The target was a DUF3168 domain-containing protein from Pseudomonadota.

Target sequence: MANPTFESIRLAIERRLATWDGVPVEYDGAPHCPALKAAIEAKQSWVRCTIQHTQSITAGIGSSPCVRRTGLVQFQVFTDRLKSSRPAALLADSLAAHFEYYQDGQFETQAASVQRIGDSDGWYMYLVSLPFRMG

Starting nanobody sequence: DVQLVESGGGLVQPGGSLRLSCAASGFTISGKSMGWFRQAPGKEREFIGTILGVIDSPWYAVSEKGRFTISRDNSKNTLYLQMNSLRPEDTAVYYCARTYFAWLGENVEYWGQGTLVTVSS

All structures and effects on binding here were computed, not measured, with each outcome reflecting a model's assessment of the interface.

The first round made the substitution W103T in the binder's CDR3, and the modelled interaction became much stronger. The starting nanobody could not be placed reliably on the target, whereas the variant could, with T103 just grazing target A18. So light a contact suggests that removing the bulky tryptophan mattered more than anything threonine added. This variant became the baseline.

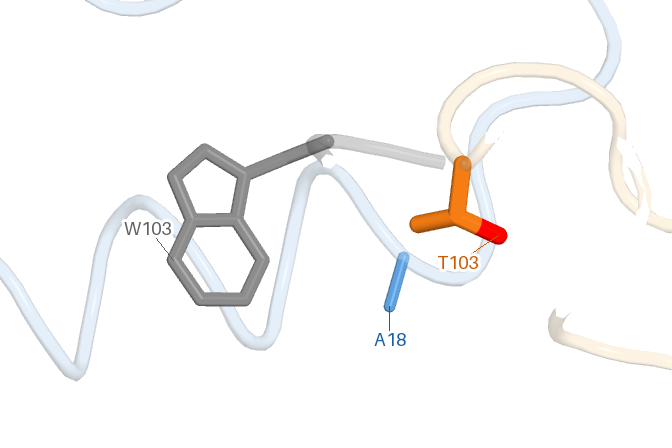
W103T beside target A18, with the old binder laid onto the new pose, the old side chain in gray, the new one in orange and the target in blue. In every panel, a dashed line is a polar contact in that particular model; the text follows the consensus of the predictions, so the two can differ.

Next came K32Y in CDR1, which left the nanobody far less likely to bind, by the model. K32 had only brushed target D21, yet with tyrosine there was no dependable pose. Losing a positive charge near that aspartate may have contributed, as may the ring's bulk. Lysine stayed.

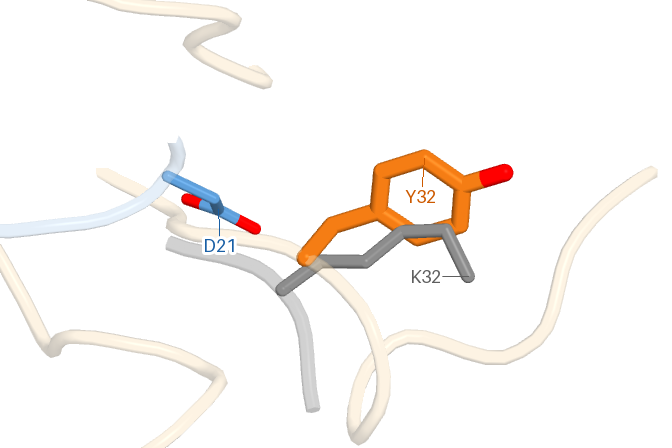
K32Y near target D21, with the variant laid onto the earlier design's pose.

Pairing K32H with F101R in CDR3 greatly weakened the modelled interaction. Besides removing the lysine near target D21, this put a charged side chain where F101 had rested against the nonpolar ring of target P24. The model could no longer position the binder reliably, and neither substitution could be blamed alone. Both were dropped.

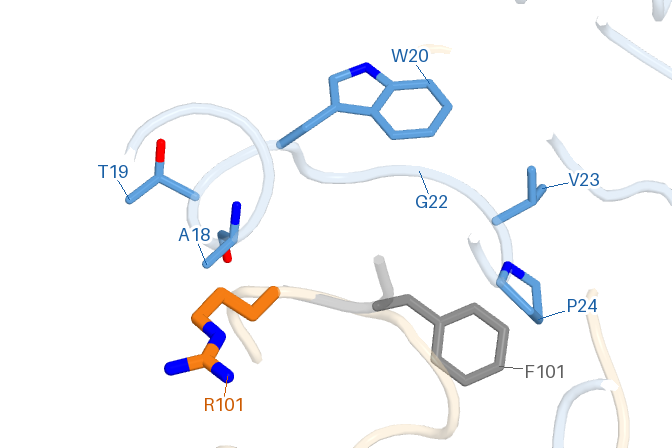
F101R and the target stretch around G22, V23 and P24.

With S33R in CDR1, the modelled interaction grew weaker. S33 had hydrogen-bonded to target D21 through both backbone and side chain. Arginine kept the backbone bond, lay against D21 and bonded to the backbone of target G22. However, the pose shifted: despite new contacts elsewhere, binder V54, I55 and Y100 lost their packing against target L90, P87 and T19, respectively. Accommodating the long side chain probably cost more than it returned, and serine remained.

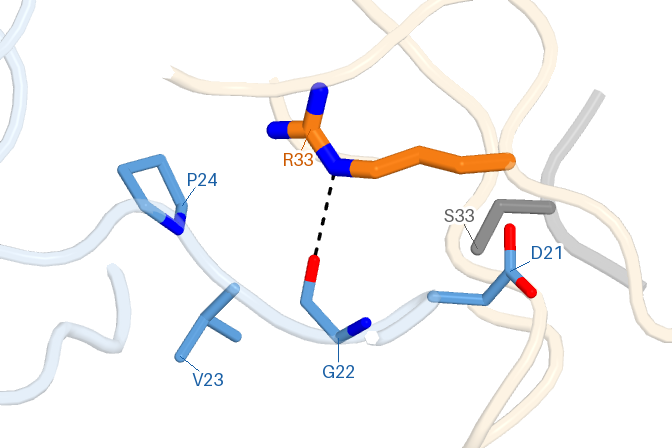
S33R with target D21, G22, V23 and P24.

The CDR2 substitution W59F left predicted binding essentially unchanged. Tryptophan had packed against target P24, A39 and Q44 and hydrogen-bonded to the backbone of target S45. Phenylalanine, lacking the ring nitrogen, lost that bond but kept the packing and added target A35 and A38. An aromatic ring therefore seemed sufficient here. The baseline kept W59.

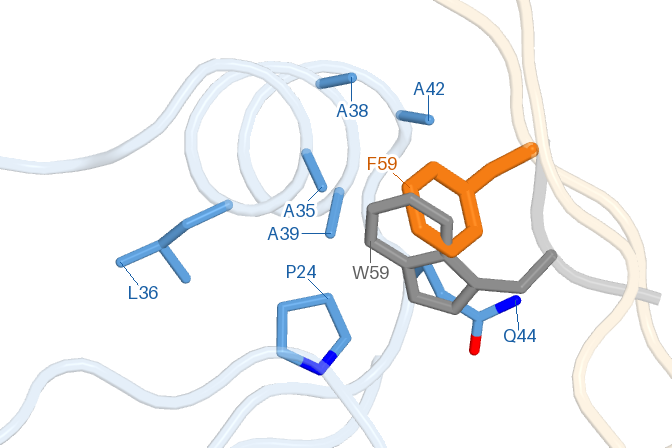
W59F among target residues including P24, A35, A38, A39 and Q44.

After N107Y in CDR3, the model rated binding much less likely. The asparagine had hydrogen-bonded to the backbone of target A18, while tyrosine found no lasting contact. Binder W59 and Y60 also lost their hydrogen bonds to target S45 and Q44. The short amide, which was retained, apparently suited this spot better than a large ring.

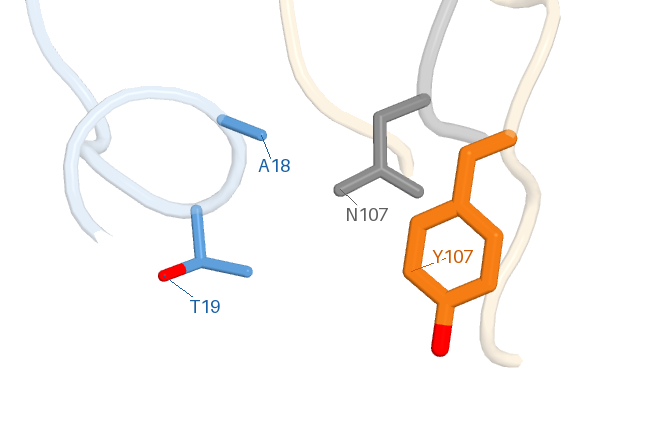
N107Y next to target A18 and T19.

The following round combined L52T in CDR2 with L104V in CDR3 and weakened the modelled interaction. Position 52 traded packing against target V23 for hydrogen bonds to the backbone of target D21 and G22. Position 104 left target P24 and merely skimmed target E14, and the pose moved. The new bonds may not have repaid the lost packing, though the two effects were not separated. Neither substitution was kept.

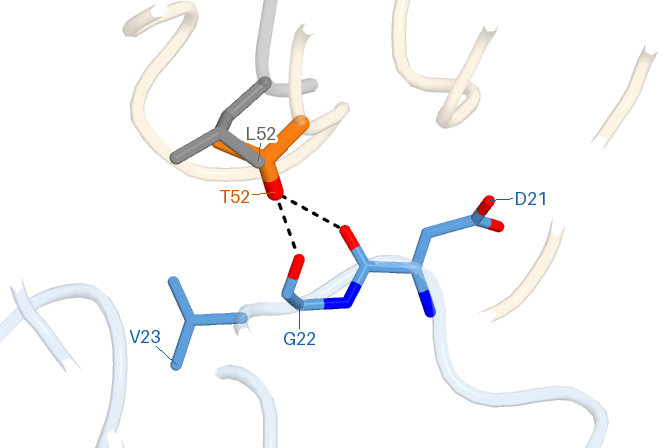
L52T alongside target D21, G22 and V23.

L52N together with F101V made the modelled interaction stronger. N52 sat against target G22 instead of V23, while V101 covered target V23 as well as P24. Binder G53 gained a backbone-to-backbone hydrogen bond with target D21, although some other hydrogen bonds disappeared. The smaller residues may have let the loops fit this target segment more closely. The credit belonged to the pair, which entered the baseline.

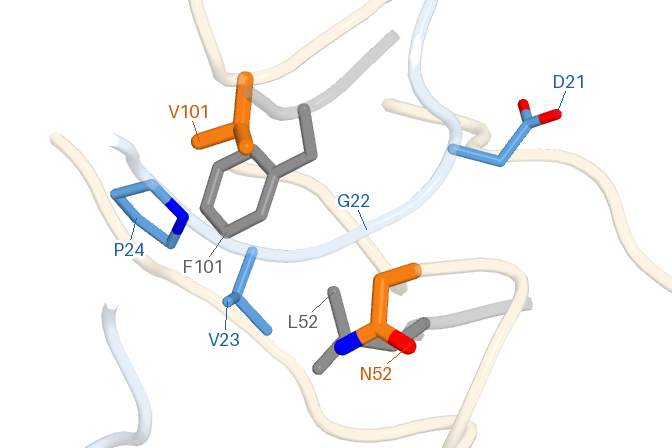
F101V and L52N with target D21 through P24.

Introducing G31Q in CDR1 and Y100R in CDR3 made binding far less likely, by the model. G31 had lain at the edge of target D21, and Y100 had packed against target A18, T19 and W20. The variant had no trustworthy pose and was set aside. Loss of the aromatic packing was a plausible cause, but so was loss of glycine's backbone freedom.

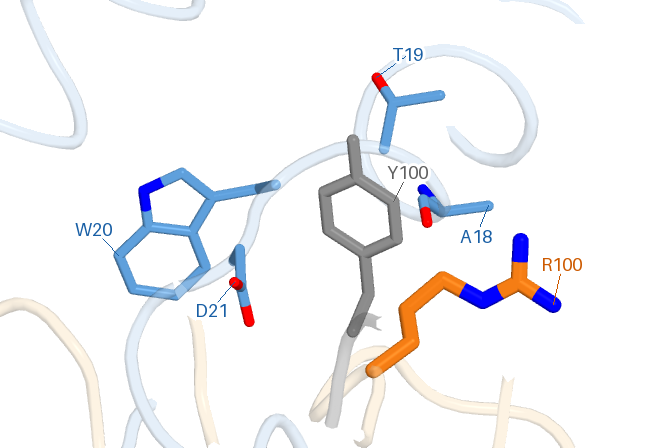
Y100R with target A18, T19, W20 and D21.

G31R and K32Y, neighbours in CDR1, sharply weakened the modelled interaction. Both original residues had made only glancing contact with target D21, but their replacement left the binder's placement uncertain. K32Y alone had done the same earlier, so this round revealed little about arginine at 31. The baseline held.

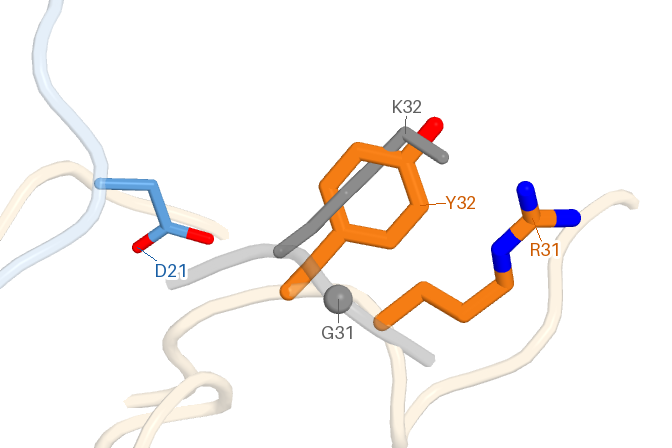
G31R and K32Y near target D21.

Two CDR2 substitutions, G53K and P58L, gave a much weaker modelled interaction. Lysine leaned on target D21 without glycine's backbone hydrogen bond, and binder R98 lost its salt bridge to the same aspartate. Leucine hardly reached target Q44, to which the backbone of P58 had been bonded. Glycine and proline both shape loops, so altered backbone geometry was a possible cause. Both original residues stayed.

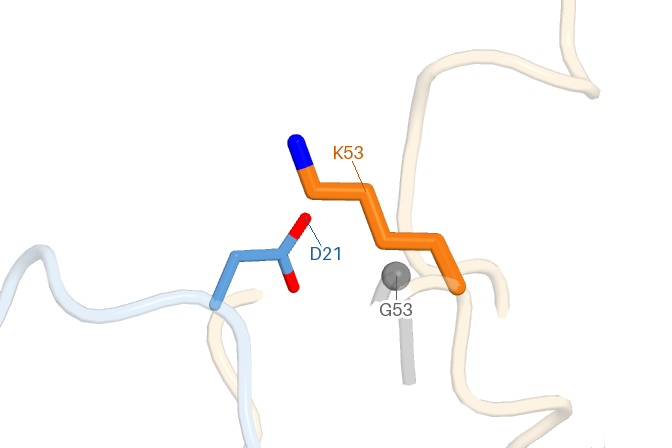
G53K beside target D21.

When G31D was combined with P58D, predicted binding fell steeply. D31 only brushed target D21, as glycine had, while D58 lost the backbone hydrogen bond to target Q44. Binder S33 and N52 also lost packing against target D21 and G22. Repulsion between aspartates or removal of the proline could have been responsible, and the pair was discarded.

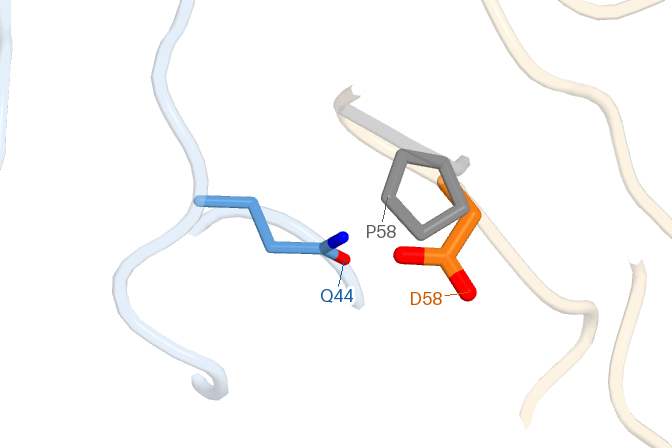
P58D beside target Q44.

S57E in CDR2 and T99A in CDR3 made the nanobody more likely to bind, by the model. Serine had scarcely met target V23, whereas the longer glutamate hydrogen-bonded to both the backbone and side chain of target S45. Position 99 had no persistent target contact before or after. Nearby, however, binder A102 gained a backbone-to-backbone bond with target V25, and binder T103 and L104 packed against target L17 and P24. Alanine may thus have helped CDR3 settle, though neither substitution was tested alone. Both joined the baseline.

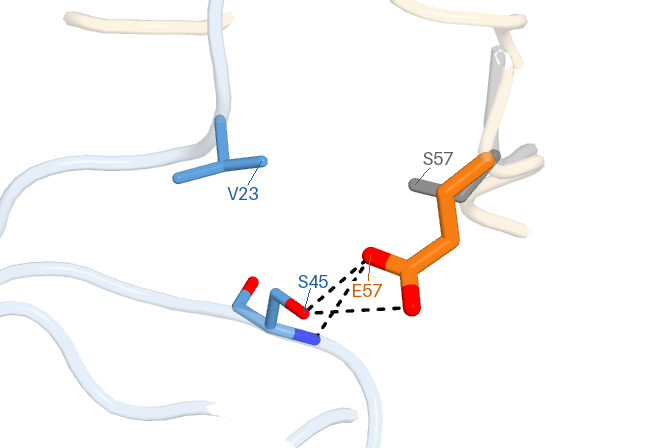
S57E with target V23 and S45.

A round with E57L and Y100R left the modelled interaction far weaker. Leucine could not supply glutamate's hydrogen bonds to target S45, and arginine replaced the ring that had covered target A18, T19 and W20. No reliable pose emerged, and either loss might have accounted for that. Neither substitution was carried forward.

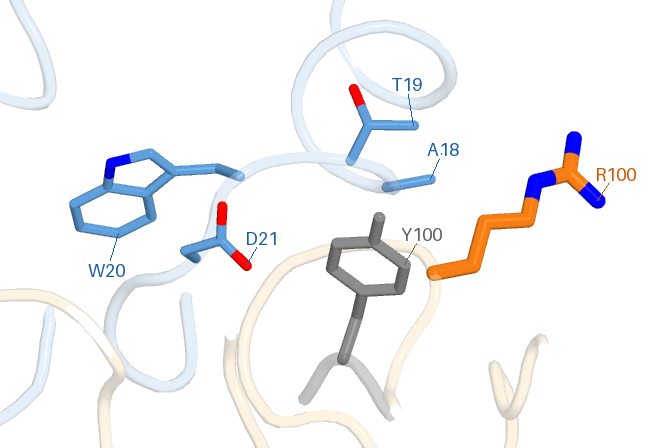
Y100R near target A18 through D21, with the variant laid onto the earlier design's pose.

V101G in CDR3 made no appreciable difference to the modelled interaction. Valine's packing against target P24 gave way to faint contact with target G22, V23 and P24. Binder E57 lost its bond to the target S45 backbone, and binder Y100 and T103 lost some packing. The contacts did not explain why these losses were tolerated. Valine was retained.

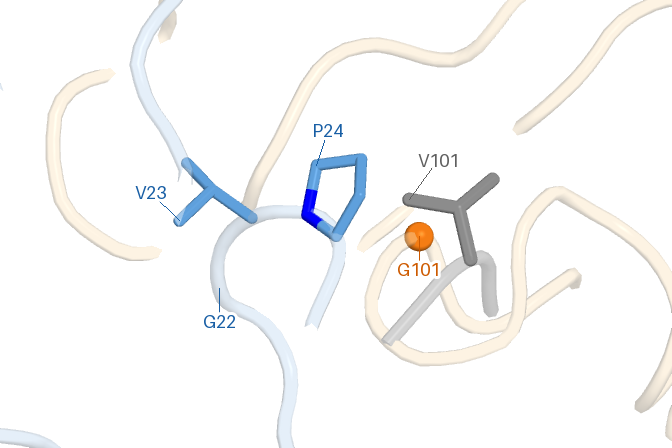
V101G with target G22, V23 and P24.

At the same position, V101Y made binding less likely, by the model. Despite its size, tyrosine only grazed target V23 and P24, and neighbouring binder Y100 came away from target W20. Glycine had lost that W20 contact too without penalty, so a poor fit of the large ring seemed the likelier explanation. The baseline was unchanged.

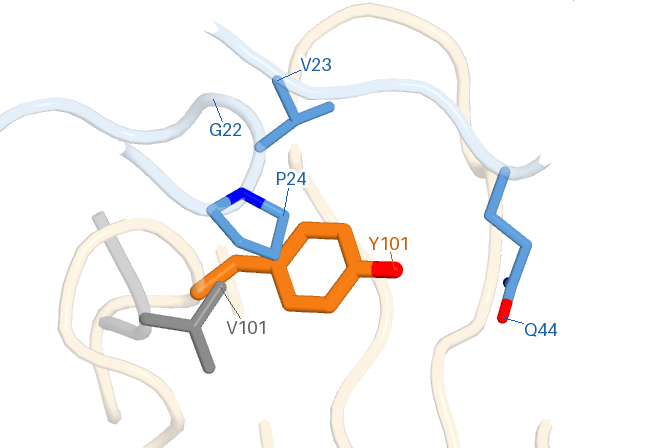
V101Y with target G22, V23, P24 and Q44.

The best design overall carried L52N, S57E, T99A, F101V and W103T. Its interface was predicted with confidence, and its modelled interaction was much stronger than that of the starting nanobody.

Final sequence: DVQLVESGGGLVQPGGSLRLSCAASGFTISGKSMGWFRQAPGKEREFIGTINGVIDEPWYAVSEKGRFTISRDNSKNTLYLQMNSLRPEDTAVYYCARAYVATLGENVEYWGQGTLVTVSS

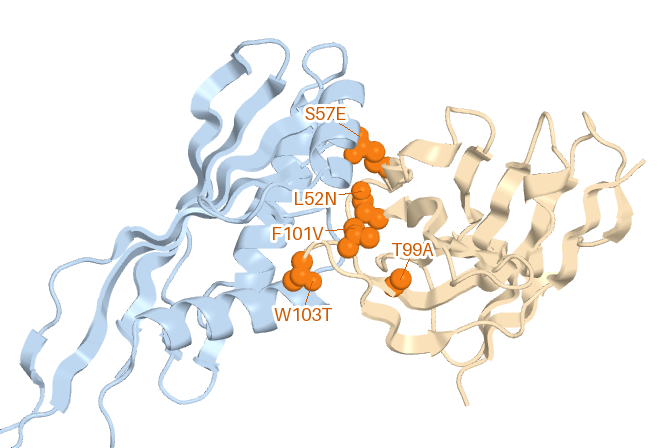
The whole final complex, with the target in pale blue, the binder in pale orange and side chains that differ from the start as orange spheres.

The predictions favored a binder that fitted closely around the target's W20 to P24 loop. Target D21 was held by a small S33, the backbone of G53 and a salt bridge from R98, with binder N52 against target G22. In CDR3, aromatic Y100 covered target A18 to W20, while the A102 backbone and the N107 amide bonded to the backbones of target V25 and A18. In CDR2, nonpolar V54 and I55 met the target helix around L90 and L91, and E57 supplied a long hydrogen-bond acceptor for target S45. Either tryptophan or phenylalanine at binder position 59 served against target P24, A39 and Q44.

The model also favored compact side chains at binder positions 101 and 103. It disfavored tyrosine at 32, 101 or 107, arginine at 33 and tryptophan at 103. Replacing binder G31, G53, P58 or Y100 accompanied much weaker predicted binding, but those substitutions were tried only in pairs, so the case for preserving each was less certain.